An isoleucine exposed on a helix lies at the center of this binding site on the UPF0102 protein CHU93_11095 from Sandarakinorhabdus. Around it is a hydrophobic patch, bordered by a cluster of arginines and by a loop bearing a tryptophan.

Target sequence: MADRRARERWGRRAEQIAAIWLIAKGYRLLARRVQTPGGEIDLVMRTADTLVFVEVKARATLDSVLAALHPAAQRRCQAAARWLSPRFGWPGAAIRHDAVLIRPWALPRHLIGIWRDE

Starting sequence of the 80-residue minibinder: NQAIELLLELVEDDPDQGKPDRKVVLAVLEQAKEADKNGESFTLTKDQQRKAFRTFARLFGNPGIAGFLVAVLVAVLARQ

In silico complex, binder last:
């Protein structure tokens, strides 16, 4: 019981930590937990020239995150980003997909540009 | 600043609402939010930083993340 609650709180906190980590790197947060027909996007962020869609992976290893980036997941996330671009984008904005890995025992790991063939 | 708002959410979500450190950290974050809104700087005392560190470390079980979050809070509040 306590362990399940701790995992649930950790997942919620991981998204908040990831957002703070990226804000400290100069990103601006536009939205959290945004629903689309293709699924939920954890964080929508931006830089001066880039609209960034971020997936937050709590308690995952780097290898498990990389294994989850198969073509079907890529298609879903890219479709979600296209659906959201009119809301959050601006003229000339580049589109990027990132991941943030939140682990016990380590600082956040920011994986920039997880899909390169866009 | 968005970091202050997110830190406030993190501490408000703490299920252990009776902890004395939590009350101090919430008061600091609310004061920080007001100072940031007014464009004023605000310096945390050593005691406030220690209590913030303990609170964040308890919430995340990770002293590295706790140290990072205290550093963010200090840095944001030192700006003018």
């Amino acid at each position: 019981m306590a362990d399940r609650r701790a995992r649930e709180r950790w997942g919620r906190r991981a998204e908040q930590i990831a957002a703070i980590w990226l804000i400290a790197k100069g990103y601006r947060l536009l939205a959290r937990r945004v629903q689309t027909p293709g699924g939920e996007i954890d964080l929508v962020m931006r830089t001066a020239d880039t609209l960034v869609f971020v997936e937050v992976k709590a308690r995952a290893t780097l290898d498990s995150v990389l294994a989850a980036l198969h073509p079907a997941a890529q298609r879903r996330c890219q479709a979600a980003a296209r659906w959201l671009s009119p809301r959050f984008g601006w003229p000339g904005a580049a589109i990027r997909h990132d991941a943030v890995l939140i682990r016990p025992w380590a600082l956040p790991r920011h994986l920039i540009g997880i899909w390169r063939d866009e | 600043n968005q970091a202050i708002e997110l830190l406030l959410e993190l501490v408000e979500d703490d299920p252990d609402q009776g902890k004395p450190d939590r009350k101090v950290v919430l008061a600091v974050l609310e004061q920080a939010k007001e100072a940031d809104k007014n464009g004023e700087s605000f310096t945390l005392t050593k005691d406030q930083q220690r209590k913030a560190f303990r609170t964040f470390a308890r919430l995340f079980g990770n002293p590295g993340i706790a140290g990072f979050l205290v550093a963010v809070l200090v840095a944001v509040l030192a700006r003018q």

That isoleucine, target Ile20, was enclosed by Leu6 and Leu7 from the binder's first helix and Phe68, Leu69 and Val72 from its fourth. Below, residues belong to the binder unless assigned to the target. All structures and binding effects were computed, and none was measured. Each candidate was made from the best design so far, called the parent, and compared with it.

Pro15Asp left predicted affinity about where it was. The loop proline had rested against target Arg9, and aspartate kept that contact while adding a salt bridge. Solvent competes for surface charges, which may explain why the bridge brought no clear gain. The starting design remained the parent.

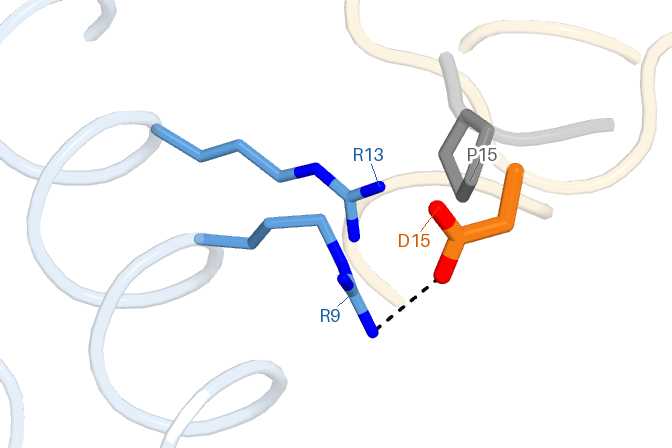
Pro15Asp beside target Arg9 and Arg13, with the old side chain in gray, the new one in orange and target residues in blue. Here and below, any dashes link polar atoms that lie close in one sampled model; the description keeps to bonds found in a majority of the models.

Leu6Phe + Asp14Trp came out far behind in the prediction. Phenylalanine retained the leucine's contacts with target Ala19, Ile20, Leu29 and Arg32 and also reached Gln16. In the loop, tryptophan lay against target Arg9 and Arg13, where aspartate had only grazed Arg13. These added contacts do not explain the loss, and neither mutation can be blamed alone.

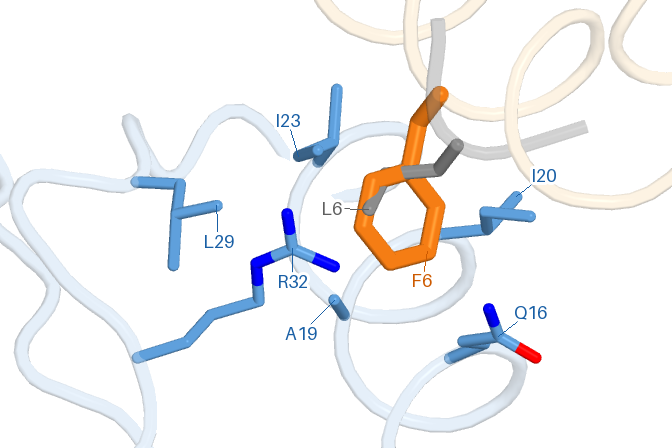
Leu6Phe among target Gln16, Ala19, Ile20, Ile23, Leu29 and Arg32.

Val72Trp was predicted to bind more weakly. Valine had sat against target Ile20, whereas tryptophan met target Ala24 instead, and neighboring Phe68 also lost touch with Ile20. The large indole probably disturbed the fit of the fourth helix around the isoleucine.

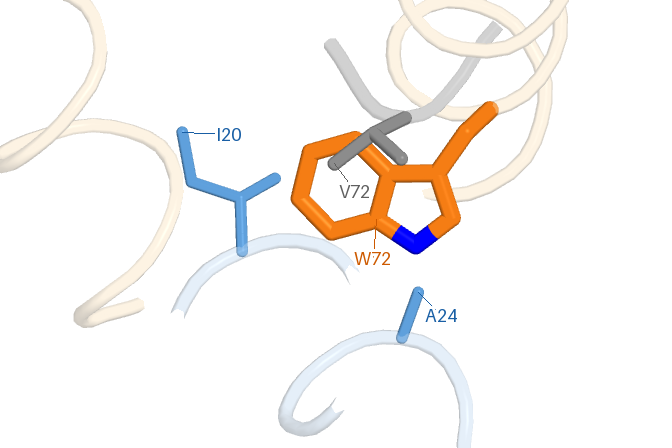
Val72Trp with target Ile20 and Ala24.

For Asp13Gln + Phe68Ala, predicted affinity was much lower. Neutral glutamine gave up the loop's salt bridge to target Arg12. Alanine scarcely reached target Trp21, where the phenyl ring had covered Ile20, Trp21 and Ala24. Uncovering that hydrophobic surface was plausibly costly, although its effect cannot be separated from that of the lost charge.

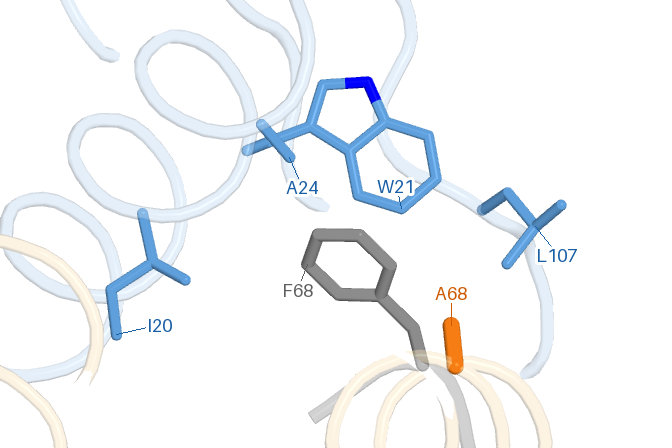
Phe68Ala facing target Ile20, Trp21, Ala24 and Leu107.

Phe68Leu alone was computed to be unfavorable. Leucine stayed against target Trp21 and picked up Pro108, but no longer met Ile20 or Ala24. Hydrophobic character was apparently insufficient here, and a broad, flat ring may fit this surface better than a branched chain.

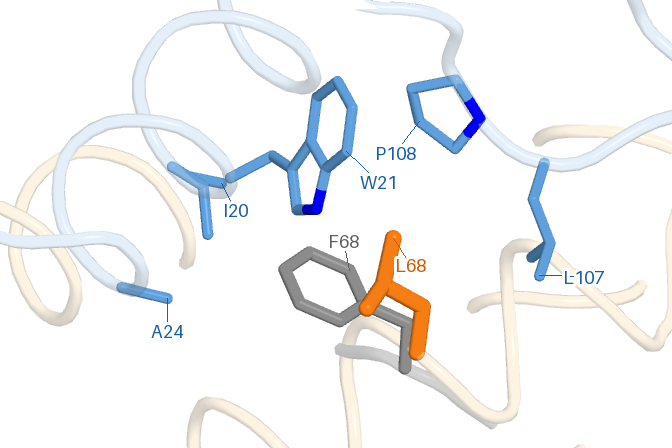
Phe68Leu with target Ile20, Trp21, Ala24, Leu107 and Pro108.

Leu6Asp + Leu69Tyr was predicted to be very harmful. Both leucines had touched target Ile20, from the first and fourth helices respectively. The mutant could not be placed reliably on the target, so its contacts are unknown. Burying a carboxylate in a hydrophobic patch is a likely penalty, though the larger tyrosine may have contributed.

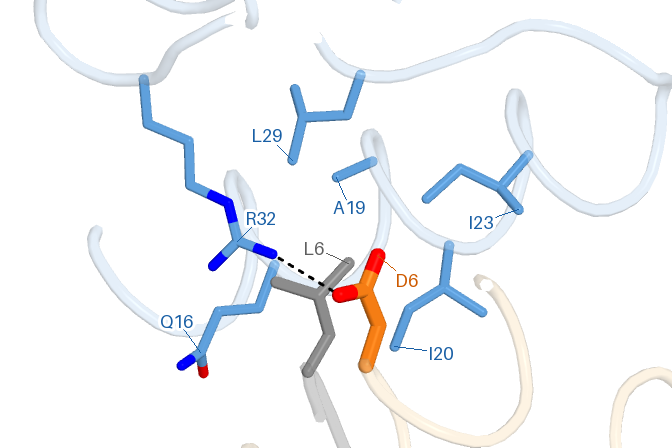
Leu6Asp and the target patch around Ala19, Ile20, Leu29 and Arg32.

With Glu9His, predicted affinity was lower. From the first helix, glutamate had made a hydrogen bond to target Gln16 and a salt bridge to target Arg32. Histidine, usually uncharged, made neither and only brushed Gln16, suggesting that this polar edge of the site suits a carboxylate able to serve both partners.

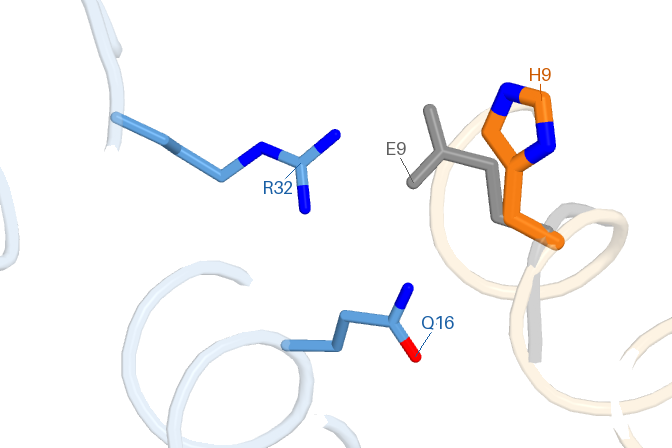
Glu9His near target Gln16 and Arg32.

Asn62Ile was computed to be strongly unfavorable. The asparagine, in the loop before the fourth helix, had formed hydrogen bonds to the backbone of target Arg103 and Ala106. An isoleucine side chain cannot form such bonds, and no dependable arrangement of the complex emerged. Asn62 therefore appeared to anchor the binder to the target loop.

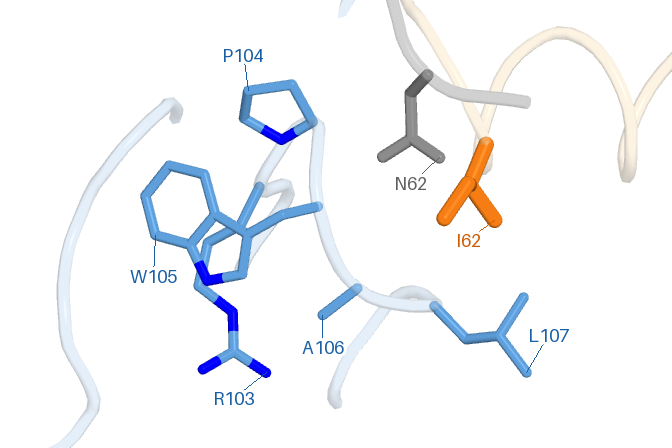
Asn62Ile alongside the target loop from Arg103 to Leu107.

Leu6Lys fell far behind the parent in the prediction. Leucine's seat among target Ala19, Ile20, Leu29 and Arg32 gave way to an uncertain binding mode. Lysine would bring a charge into nonpolar surroundings, close to an arginine. Together with the aspartate candidate, this suggests that position 6 tolerates charge of either sign poorly.

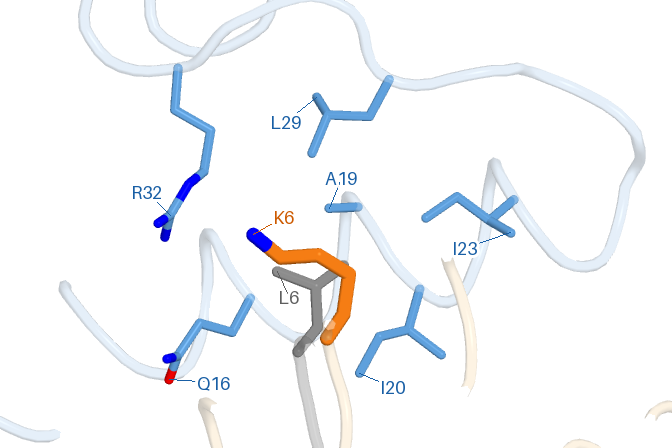
Leu6Lys with target Gln16, Ala19, Ile20, Ile23, Leu29 and Arg32.

Gly64Pro was predicted to bind more tightly and became the new parent. Near the start of the fourth helix, glycine had made only glancing contact with target Leu107. The proline ring lay against target Trp105, Ala106 and Leu107, and adjacent Ile65 gained contact with target Pro108. Proline is well suited to the first turn of a helix, so it may have both stiffened the backbone and supplied nonpolar surface.

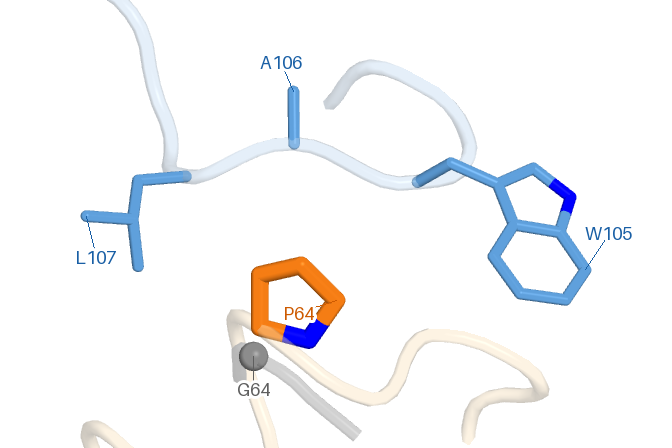
Gly64Pro beside target Trp105, Ala106 and Leu107.

Leu77Ala came out ahead in the prediction and was carried forward with Pro64. This position lies farther along the fourth helix, where neither side chain made lasting contact with the target. The contacts leave the gain unexplained, although an indirect effect on the binder's own packing is possible.

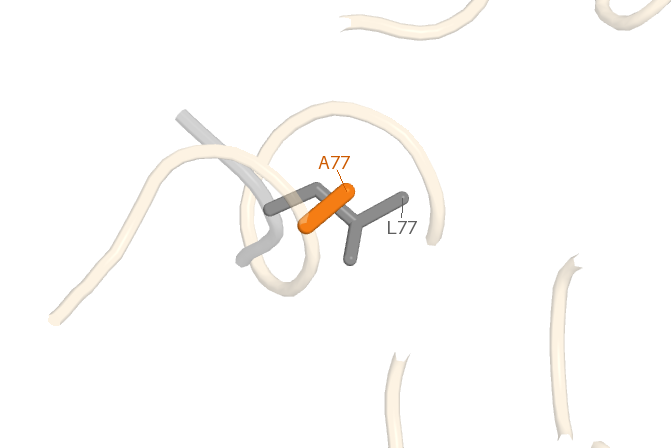
Leu77Ala, with no target residue near enough to be drawn.

Pro15Glu made little difference to predicted binding and was not retained. It exchanged proline's packing against target Arg9 for a salt bridge to the same residue. Thus both acidic side chains tried at this loop position found the arginine, and neither offered a clear advantage.

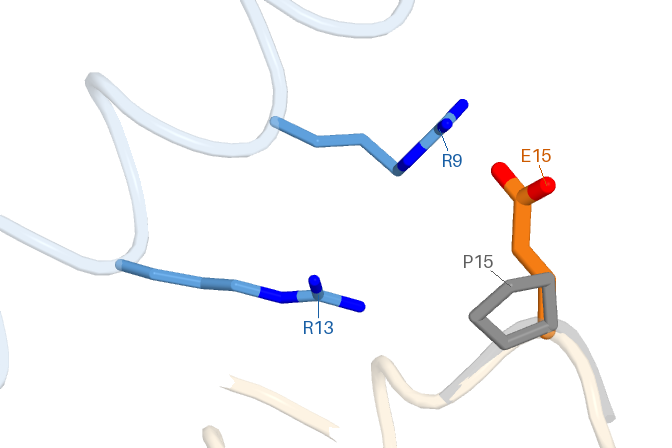
Pro15Glu near target Arg9 and Arg13.

Predicted affinity was higher for Leu10Ile + Phe60Thr, and both mutations joined the parent. In the first helix, isoleucine kept leucine's contacts with target Arg13 and Gln16. In the third, phenylalanine had leaned on target Arg13 and Ile17, whereas threonine only skimmed Trp10 and Ile17. Meanwhile Leu6 reached target Gln16, and Asp13 gained a salt bridge to target Arg9 and a backbone hydrogen bond to target Arg13. The pair may have let the loop settle against the arginines, but neither mutation was tested alone.

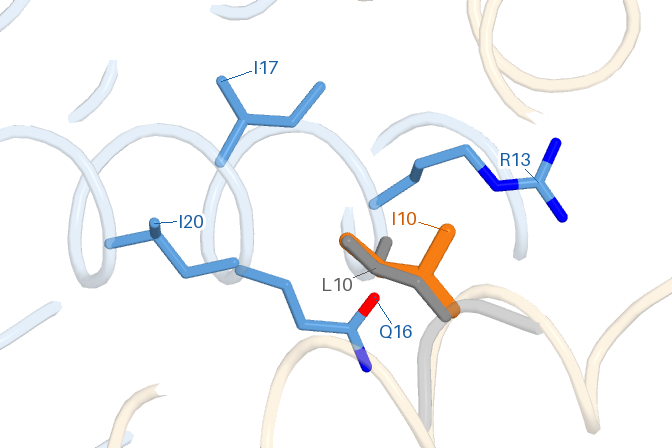
Leu10Ile with target Arg13, Gln16, Ile17 and Ile20.

Asp13Glu was predicted to be harmless but no improvement, so the parent stood. Aspartate had engaged target Arg9, Arg12 and Arg13, while the longer glutamate kept the bridge to Arg12 and formed a hydrogen bond to target Gln16. Glu9 also gained a bridge to target Arg12, but Leu6 and Ile10 lost some packing. The gains and losses seemed to cancel.

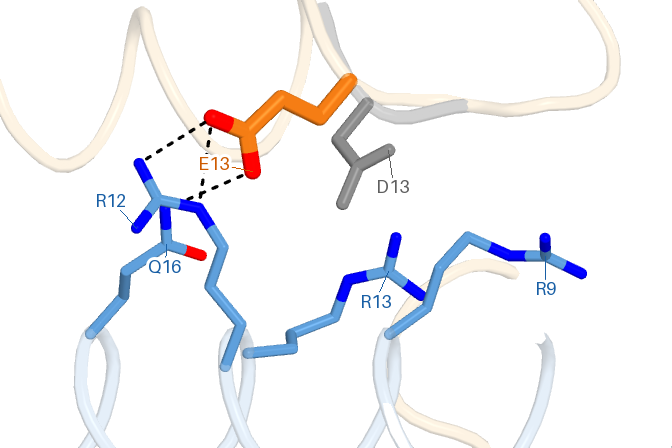
Asp13Glu among target Arg9, Arg12, Arg13 and Gln16.

Leu69Met came out roughly level in the prediction and was set aside. The flexible methionine did not maintain leucine's contact with target Ile20, and Asp13 lost its recently acquired bonds to target Arg9 and Arg13. These interactions appeared dispensable, a reason for caution in crediting the earlier gain to those bonds.

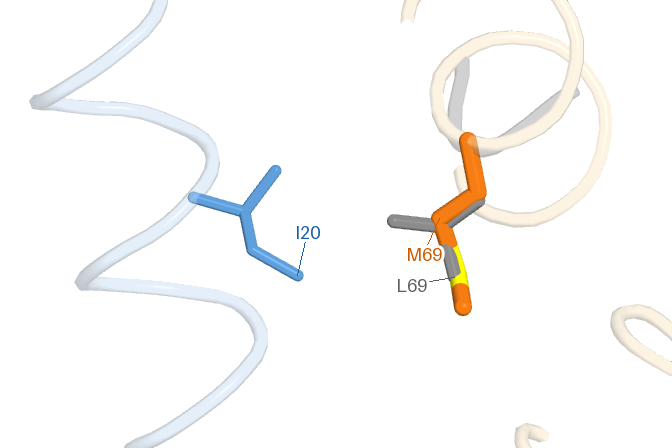
Leu69Met and target Ile20.

Ile10Arg was predicted to be harmful. Arginine still lay along target Arg13 and Gln16, but placed its positive charge close to that of Arg13, and neighboring Glu9 lost its hydrogen bond to target Gln16. Repulsion is a likely cause, since uncharged leucine and isoleucine were both accommodated here.

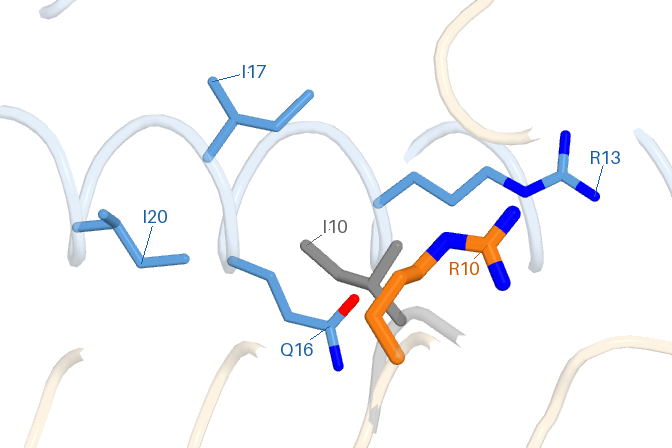
Ile10Arg facing target Arg13, Gln16, Ile17 and Ile20.

Gln2Ser + Leu59Met was computed to be about neutral and was not kept. At the start of the first helix, serine lost glutamine's packing and hydrogen bond to target Leu29 and hardly reached target Ile23. In the third helix, methionine lost leucine's packing against target Arg13 but preserved the backbone hydrogen bond, which needs no particular side chain. Neither original side chain seemed essential.

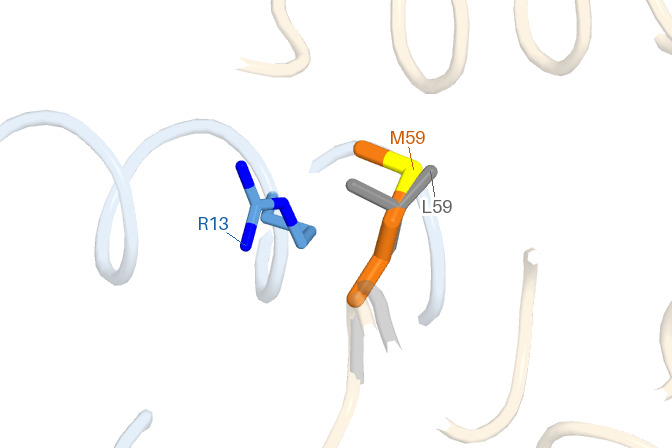
Leu59Met beside target Arg13.

With Gln2Thr + Phe68Tyr, predicted affinity was essentially unchanged, and the parent was retained. Threonine rested on target Ile23 and Leu29 without glutamine's hydrogen bond. Tyrosine kept contact with target Trp21 and exchanged Ile20 and Ala24 for Leu107. An aromatic ring beside target Trp21 may matter more than its other neighbors, though compensation by threonine cannot be excluded.

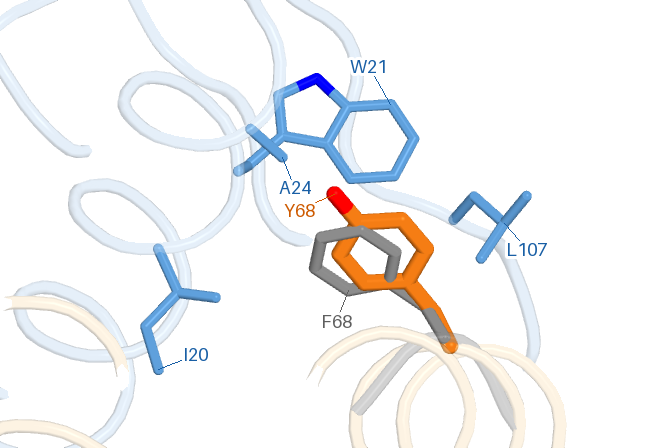
Phe68Tyr with target Ile20, Trp21, Ala24 and Leu107.

Leu59Phe + Phe68Leu came out behind in the prediction. Phe59 kept the backbone hydrogen bond to target Arg13 without leucine's packing. Leu68 touched target Trp21, Leu107 and Pro108, leaving Ile20 and Ala24. Because Phe68Leu alone had been unfavorable in an earlier parent, loss of the ring is the likelier cause.

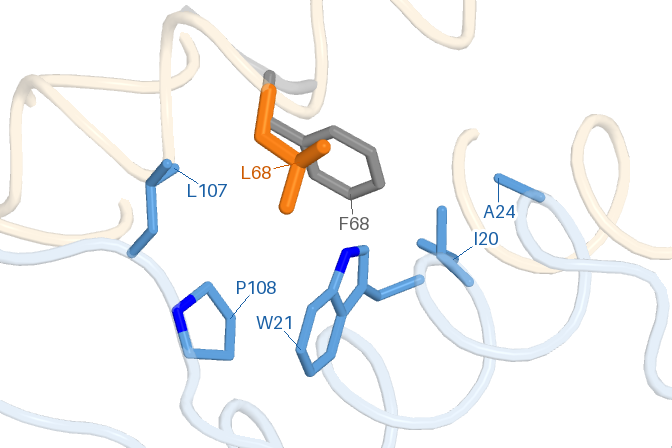
Phe68Leu among target Ile20, Trp21, Ala24, Leu107 and Pro108.

The best design overall carried Leu10Ile + Phe60Thr + Gly64Pro + Leu77Ala. It came out far ahead of the starting design in the prediction, with a confidently modelled interface.

Final sequence: NQAIELLLEIVEDDPDQGKPDRKVVLAVLEQAKEADKNGESFTLTKDQQRKAFRTFARLTGNPPIAGFLVAVLVAVAARQ

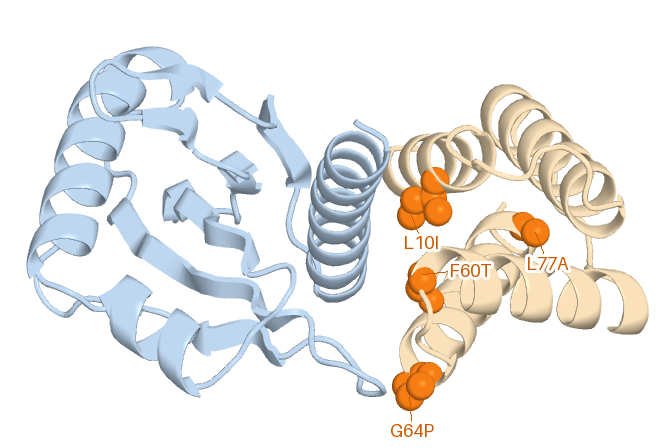
The whole final complex, with the target in pale blue, the binder in pale orange and side chains that differ from the start as orange spheres.

Against this target, the predictions favored a hydrophobic center of modest aliphatic side chains around target Ile20, notably Leu6 and Val72, with an aromatic ring at position 68 beside target Trp21. At the target loop, they favored Asn62 for hydrogen bonds to the backbone and Pro64 for packing against target Trp105 through Leu107. Along the arginine-rich edge, they favored glutamate at position 9 and an uncharged aliphatic residue at position 10, and accepted either acid at position 13. Ile10 and Thr60 were supported only as a pair, and Ala77 was predicted to help without steady target contact. Positions 2, 15 and 59 allowed some variation, as did position 69 with methionine. The changes to avoid, by these predictions, were charge at position 6, positive charge at position 10, great bulk at position 72, loss of the ring at position 68, and removal of the polar groups at positions 9 and 62.